# Minibinder variants against a Sphingomonadaceae anti-sigma-factor antagonist

The binder covered a mostly helical surface of an anti-sigma-factor antagonist from Sphingomonadaceae, where a patch of methionine, isoleucine, leucine and small side chains lay within a rim of charged residues. All structures and binding outcomes described here came from computational prediction, and none was measured experimentally.

Target sequence: MIWAASSSARGPVGRPAGDIGDDAREAFLVHLREGVAAAAAGDGEFVVDLSAVEHISATALMALTIARKEAITSDVKIVLARPNPAIREVLEISRYQLIFDIVDDLDADGG

Starting binder, 73 residues in three helices: SNIDDERYDKELRELAPEFAALEKRVRRVIKEEAGQDPKKLRRKAIRIFLRGMKKLYKKYLPDLPEVIAIFKD

The two are predicted to dock like this:
Amino acid sequence: MIWAASSSARGPVGRPAGDIGDDAREAFLVHLREGVAAAAAGDGEFVVDLSAVEHISATALMALTIARKEAITSDVKIVLARPNPAIREVLEISRYQLIFDIVDDLDADGG
Amino acid sequence: SNIDDERYDKELRELAPEFAALEKRVRRVIKEEAGQDPKKLRRKAIRIFLRGMKKLYKKYLPDLPEVIAIFKD
């Protein structure tokens, strides 16, 4: 798993790439925590850009769930952005759209 | 936020193999029953996955009631 950090008008952006499996779990969670901390110092939104993710496992969903719990204590919302159709299906099957905002666009113009 | 965070992280690290095993179990059911009605098989696979996720969160992450509730059915 490769991780790219950037910024948008919404706030800090994390962009994982490749497969987020068991071996990547600890690094994924560390990066998620760093993004949450950066968002807490800003406007309270951390965007996880899923556009380069090819596979997201139950282990990765667990890491997202942990990061969400910690984000709530810091008044941070984690937004999941740009999942491809297969990743979107996994999120919807897992009912994660009920606890995460899932968006199709990183557009900084607010629109 | 200190010792509790480190203990929580250790327990969740040990838990990850069980989450991975649940995913593999669901995939195995799909492969072994592939000759059945595709819509019924998909619904069965989803039910197994959601029940498994709920059980694992209840067992190892009981302080996440709002997450556990999304698996309510």

Each variant was made from, and compared with, the best design up to that point, called the parent.

## Helix 1 and the charged rim

The edit p.Asp5Arg greatly improved the modelled interface and was carried forward. Near the start of binder helix 1, Asp5 had made no stable contact, whereas arginine formed a salt bridge with target Glu70 and lay against target Arg33 despite their like charges. A longer, positive side chain probably suited this edge better than a short acid.

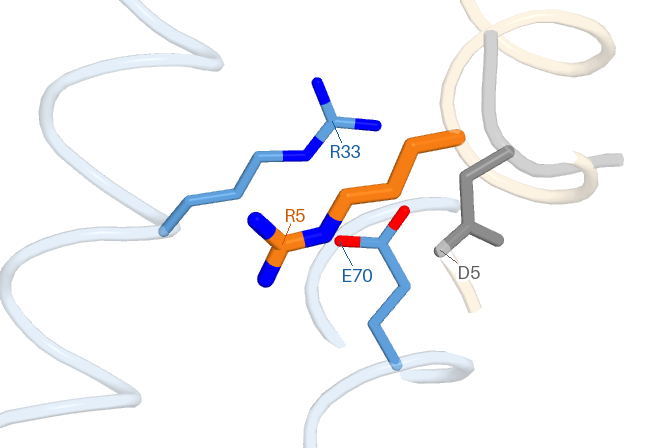
The edit p.Asp5Arg, with the old side chain in gray, the new one in orange, and target Arg33 and Glu70 in blue. Here and below, any dashes link polar atoms that lie close in one sampled model; the text counts only contacts that most of the models share.

Together, p.Glu23Lys and p.Arg42Gly gave a far poorer predicted binder. In the parent, Glu23 on helix 1 had grazed target Ala58, and Arg42 on helix 2 had formed a salt bridge with target Glu89. Glycine could not supply that bridge, but the variant had no reliable placement on the target, and neither edit could be blamed alone.

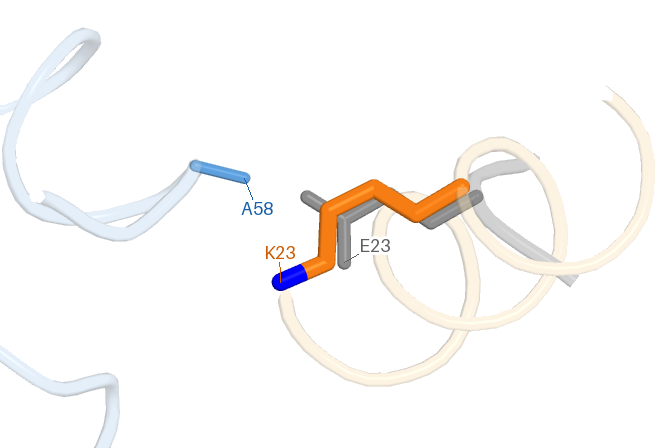
The edit p.Glu23Lys beside target Ala58.

With p.Leu12Thr, the design was predicted to bind more weakly. Leu12 on helix 1 had nestled among target Arg25, Thr59, Met62, Ala63 and Ile66, while threonine reached only Arg25 and Met62. The shorter, more polar side chain apparently left this largely nonpolar hollow underfilled.

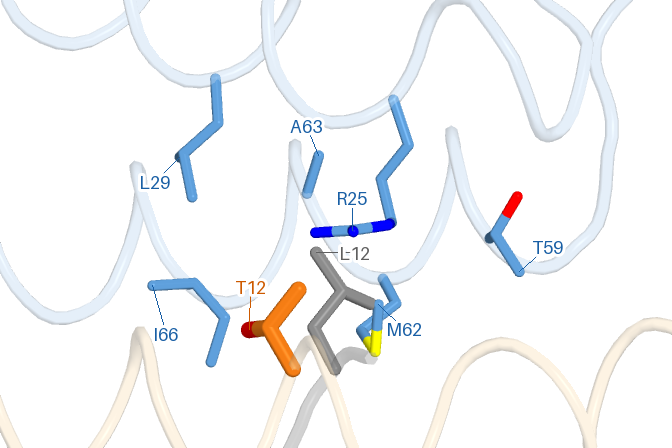
The edit p.Leu12Thr among target Arg25, Leu29, Thr59, Met62, Ala63 and Ile66.

The edit p.Arg5Lys left predicted binding about the same, so Arg5 stayed. Lysine rested against target Arg33 and Glu70 and made a backbone hydrogen bond to Arg33, but lacked the salt bridge. This suggested that length or the removal of negative charge mattered more here than that particular bridge.

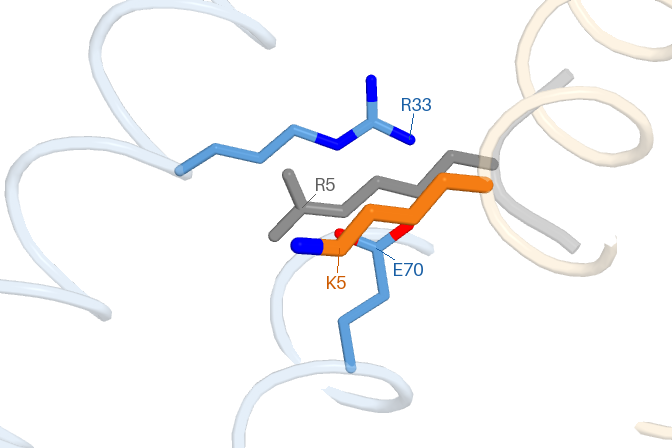
The edit p.Arg5Lys with target Arg33 and Glu70.

## Helix 3 and the nonpolar patch

The calculation strongly disfavored p.Ile70Gln. On binder helix 3, Ile70 had lain against target Arg95, Leu98 and Ile99, with a backbone hydrogen bond to Arg95. Glutamine kept only the Ile99 contact, probably because its polar amide was a poor match for these hydrocarbon side chains.

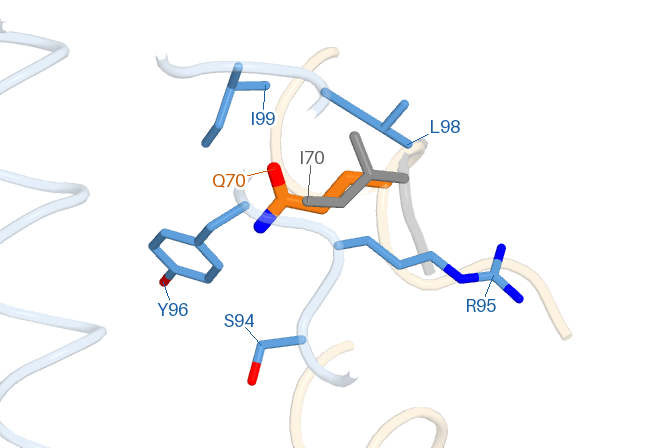
The edit p.Ile70Gln with target Arg95, Tyr96, Leu98 and Ile99.

A variant combining p.Phe19Ile and p.Ile70Ala was predicted to bind much worse. Ile19 on helix 1 still met target Ala58, Thr59 and Met62, as phenylalanine had, while binder Ala70 touched only target Arg95. The lost contacts pointed toward position 70, although this variant could not separate the edits.

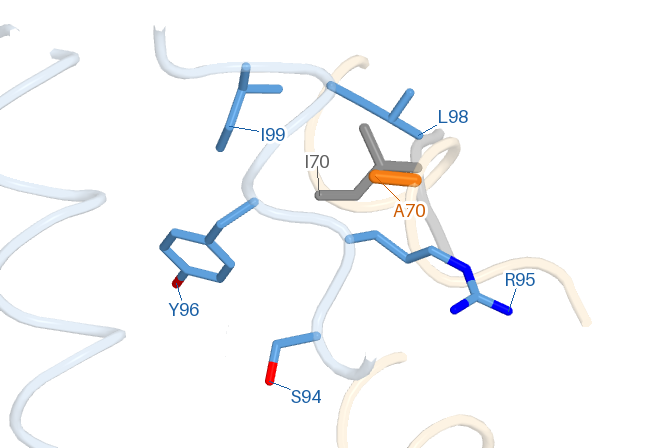
The edit p.Ile70Ala with target Arg95, Tyr96, Leu98 and Ile99.

The modelled interface deteriorated sharply with p.Glu23Phe and p.Ile46Tyr. Binder Phe23 leaned on target Ala58, and Tyr46 on helix 2 retained isoleucine's contact with target Ile93, but the salt bridge from binder Arg42 to target Glu89 disappeared. Either bulky ring might have disturbed the fit.

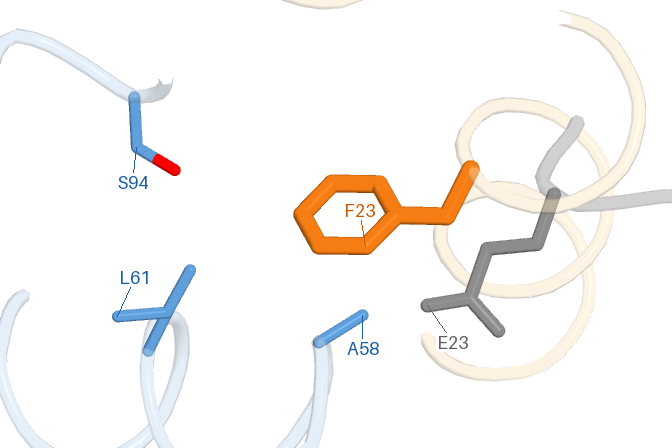
The edit p.Glu23Phe near target Ala58, Leu61 and Ser94.

Pairing p.Tyr57Ile with p.Glu66Leu made a much poorer predicted binder. Tyr57 on helix 2 had touched target Met62 and Thr65 and hydrogen-bonded to Thr65 and Tyr96, while Glu66 on helix 3 had formed a salt bridge with target Arg68. Neither new side chain could make those polar bonds, a plausible cause, but the modelled complex was too uncertain to interpret.

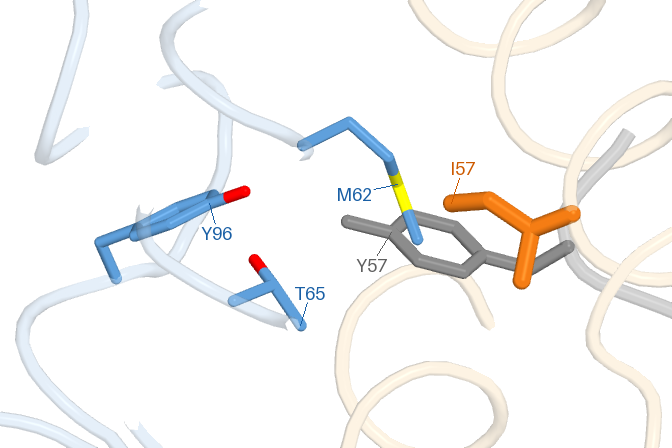
The edit p.Tyr57Ile with target Met62, Thr65 and Tyr96.

On its own, p.Ile70Ala was predicted to bind far more weakly. Alanine only brushed target Arg95, Leu98 and Ile99, and the backbone hydrogen bond was gone. Together with the glutamine result, this implied a need for both bulk and nonpolar character. It also left the effect of p.Phe19Ile unresolved, since its companion edit was enough to cause a large loss.

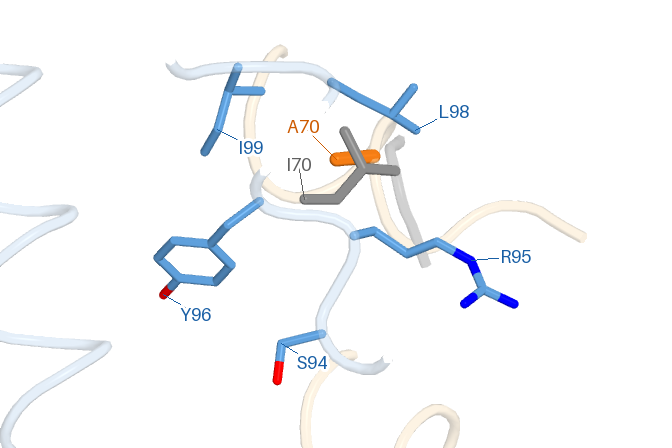
The single edit p.Ile70Ala with target Ser94, Arg95, Tyr96, Leu98 and Ile99.

## The middle of helix 1 and the binder loops

The calculation favored p.Leu15Phe, and this variant became the parent. Like leucine, the phenylalanine on helix 1 sat against target Met62, and aromatic rings often pair well with methionine. Binder Leu12 also gained a contact with target Leu29, as did binder Phe71 with target Tyr96, suggesting a closer fit overall.

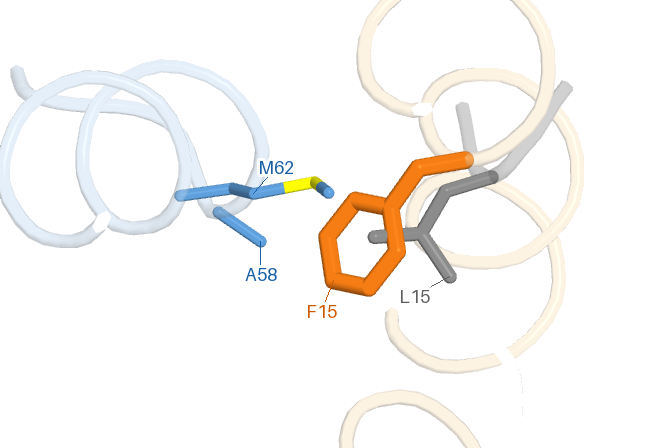
The edit p.Leu15Phe beside target Ala58 and Met62.

With p.Glu23Leu and p.Leu61Lys, predicted binding became far worse. Binder Glu23 had touched target Ala58 and hydrogen-bonded to its backbone, and Leu61 in a binder loop had covered target Met62 and Ile66. Losing that bond or bringing a charge to the nonpolar patch could each have hurt, but no dependable binding position emerged to distinguish them.

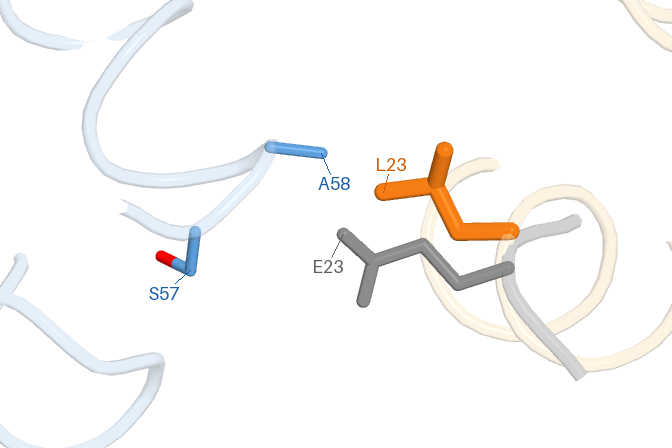
The edit p.Glu23Leu, overlaid on the parent's pose, with target Ser57 and Ala58.

The edit p.Arg13Asp produced a poorer predicted binder. Arg13 on helix 1 had only skimmed target Arg25 and Glu26. Aspartate gained a salt bridge with the former but sat close to the negative charge of the latter, and that repulsion may have outweighed the gain.

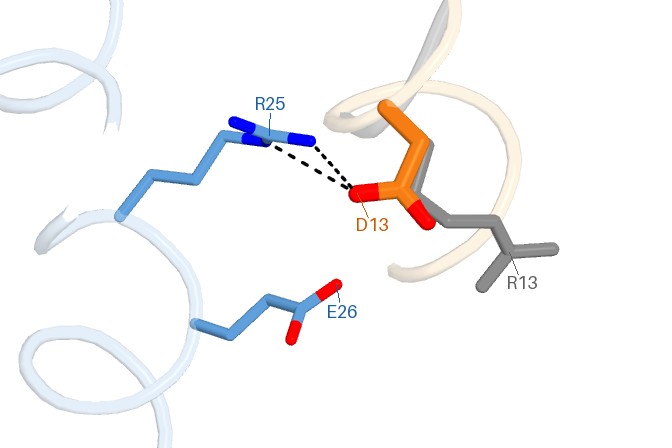
The edit p.Arg13Asp with target Arg25 and Glu26.

Predicted binding was essentially unchanged by p.Lys72Asp, and the parent was retained. In the binder's terminal loop, a marginal contact with target Arg95 became a backbone hydrogen bond. Such a bond needs no particular side chain, and lysine had made it in earlier designs.

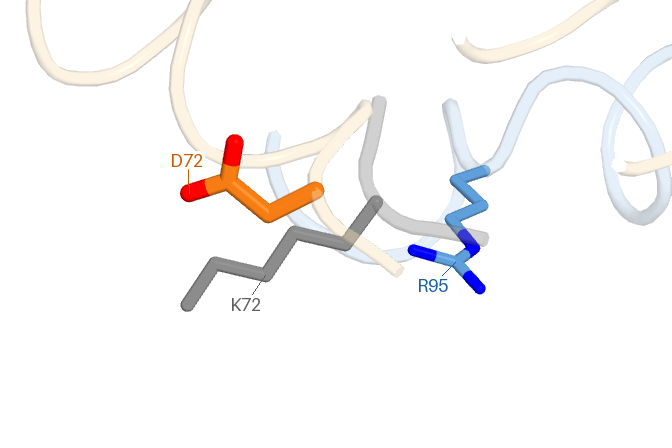
The edit p.Lys72Asp beside target Arg95.

## The central patch and its edge

The combination of p.Ala16Pro and p.Met53Ala was heavily disfavored by the calculation. Ala16 on helix 1 had rested against target Arg25 and Thr59, while Met53 on helix 2 had no consistent target contact. The variant could not be positioned with confidence. Proline may have distorted its helix, or the loss of methionine may have loosened the binder's own core.

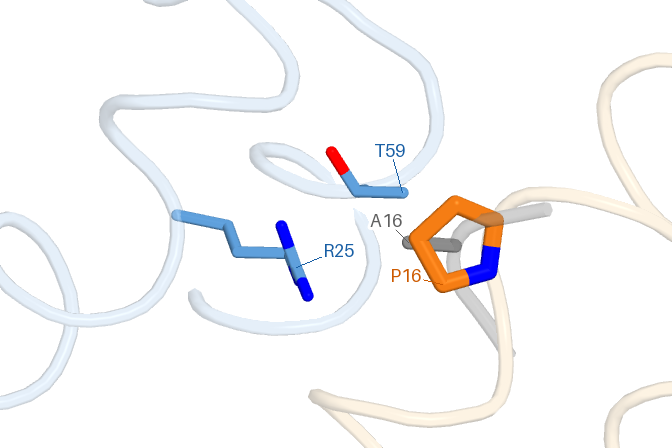
The edit p.Ala16Pro near target Arg25 and Thr59.

The modelled interface deteriorated with p.Tyr57His. Binder Tyr57 had hydrogen-bonded to target Thr65 and Tyr96, whereas histidine scarcely reached those residues or Met62. Although histidine can form hydrogen bonds, it was probably too short to stand in for tyrosine.

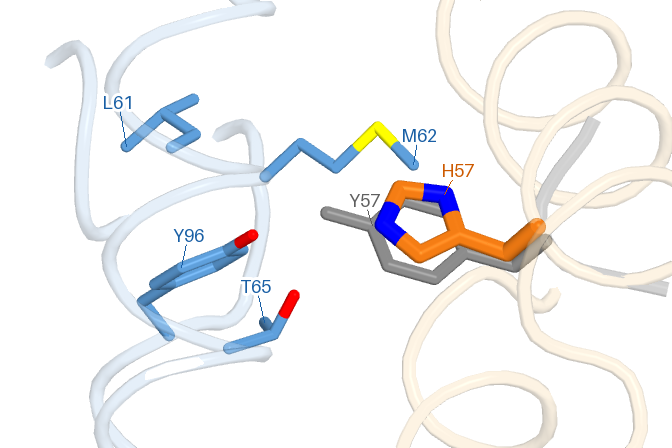
The edit p.Tyr57His with target Leu61, Met62, Thr65 and Tyr96.

The p.Tyr8Asn variant was predicted to bind worse. The ring of Tyr8 on helix 1 had lain across target Ile66, Lys69 and Glu70. Asparagine kept the Ile66 contact and hydrogen-bonded to the other two, but those bonds apparently did not repay the loss of a broad nonpolar surface.

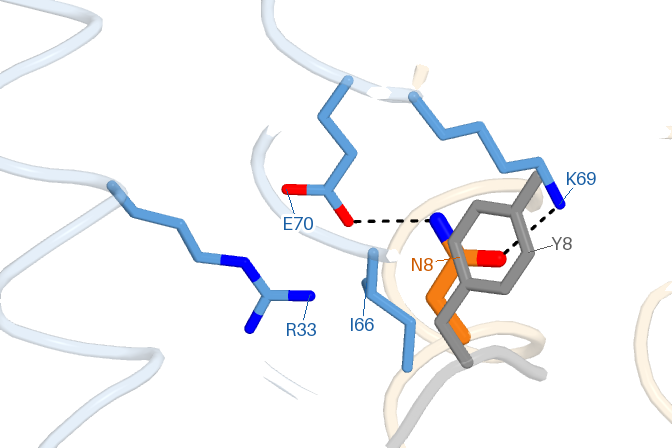
The edit p.Tyr8Asn with target Arg33, Ile66, Lys69 and Glu70.

A variant with p.Phe19Gly and p.Lys72Asp was predicted to bind much more tightly, and both edits were carried forward. Binder Phe19 had contacted target Ala58 and Thr59, whereas glycine hardly met Ala58. Binder Phe15 now covered both residues, binder Glu23 reached target Ser57, and binder Asp72 again made its backbone hydrogen bond to target Arg95.

Because p.Lys72Asp alone had been neutral in the same parent, the gain probably came from p.Phe19Gly or from the combination. Removing one ring may have made room for Phe15, a helical turn away, to settle onto the target.

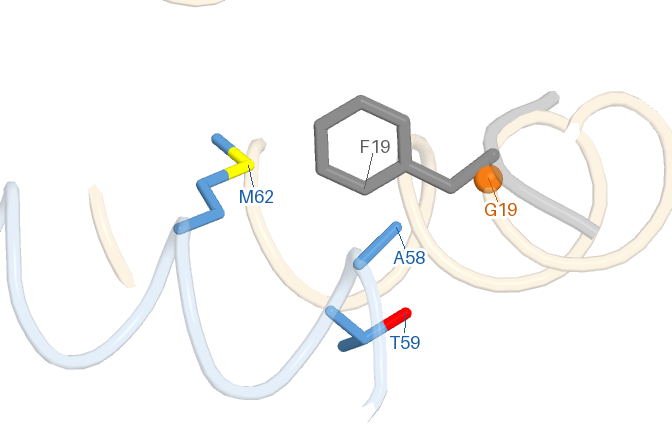
The edit p.Phe19Gly with target Ala58, Thr59 and Met62.

The edit p.Tyr8Leu made no appreciable difference to predicted binding and was not kept. Leucine lay against target Ile66, Lys69 and Glu70, just as tyrosine had. Set beside the asparagine result, this suggested that binder position 8 needed nonpolar bulk but not necessarily a ring or hydroxyl.

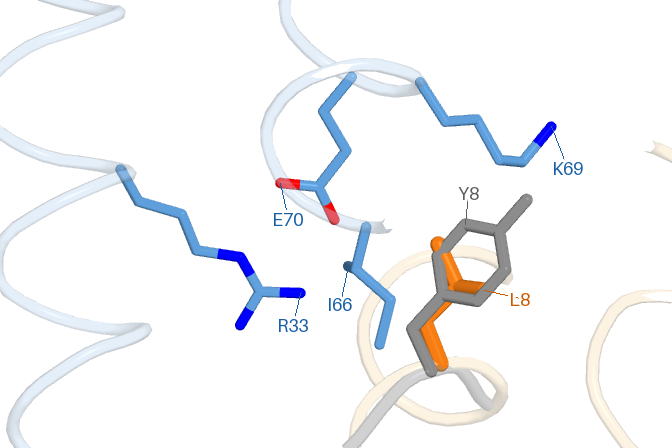
The edit p.Tyr8Leu with target Arg33, Ile66, Lys69 and Glu70.

## The whole interface

The best design carried p.Asp5Arg, p.Leu15Phe, p.Phe19Gly and p.Lys72Asp. It was a far better predicted binder than the start, and its interface was modelled with confidence.

Final binder sequence: SNIDRERYDKELREFAPEGAALEKRVRRVIKEEAGQDPKKLRRKAIRIFLRGMKKLYKKYLPDLPEVIAIFDD

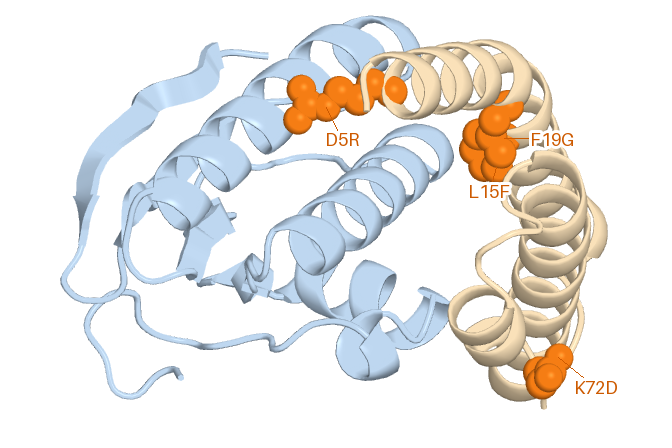
The final complex, with the target in pale blue, the binder in pale orange and the side chains that differ from the start as orange spheres.

The predictions favored substantial nonpolar side chains over two parts of the target. Binder Leu12 and Phe15 covered the patch around target Met62, and binder Ile70 filled the site beside target Arg95, Leu98 and Ile99. Tyrosine or leucine suited binder position 8, while position 57 did best with tyrosine, long enough to hydrogen-bond to target Tyr96. With Phe15 and Asp72 in the binder, glycine was favored over phenylalanine at position 19.

At the rim, the calculation preferred arginine or lysine at binder position 5 and accepted lysine or aspartate at 72. Binder Glu23 bonded to the backbone of target Ala58, and binder Arg42 paired with target Glu89. Both seemed worth keeping, although they were changed only in paired edits, as were binder Ala16, Ile46, Met53, Leu61 and Glu66.

The predictions argued against small or polar replacements at binder positions 8, 12 and 70, histidine at 57, and aspartate at 5 or 13, near the target's glutamates.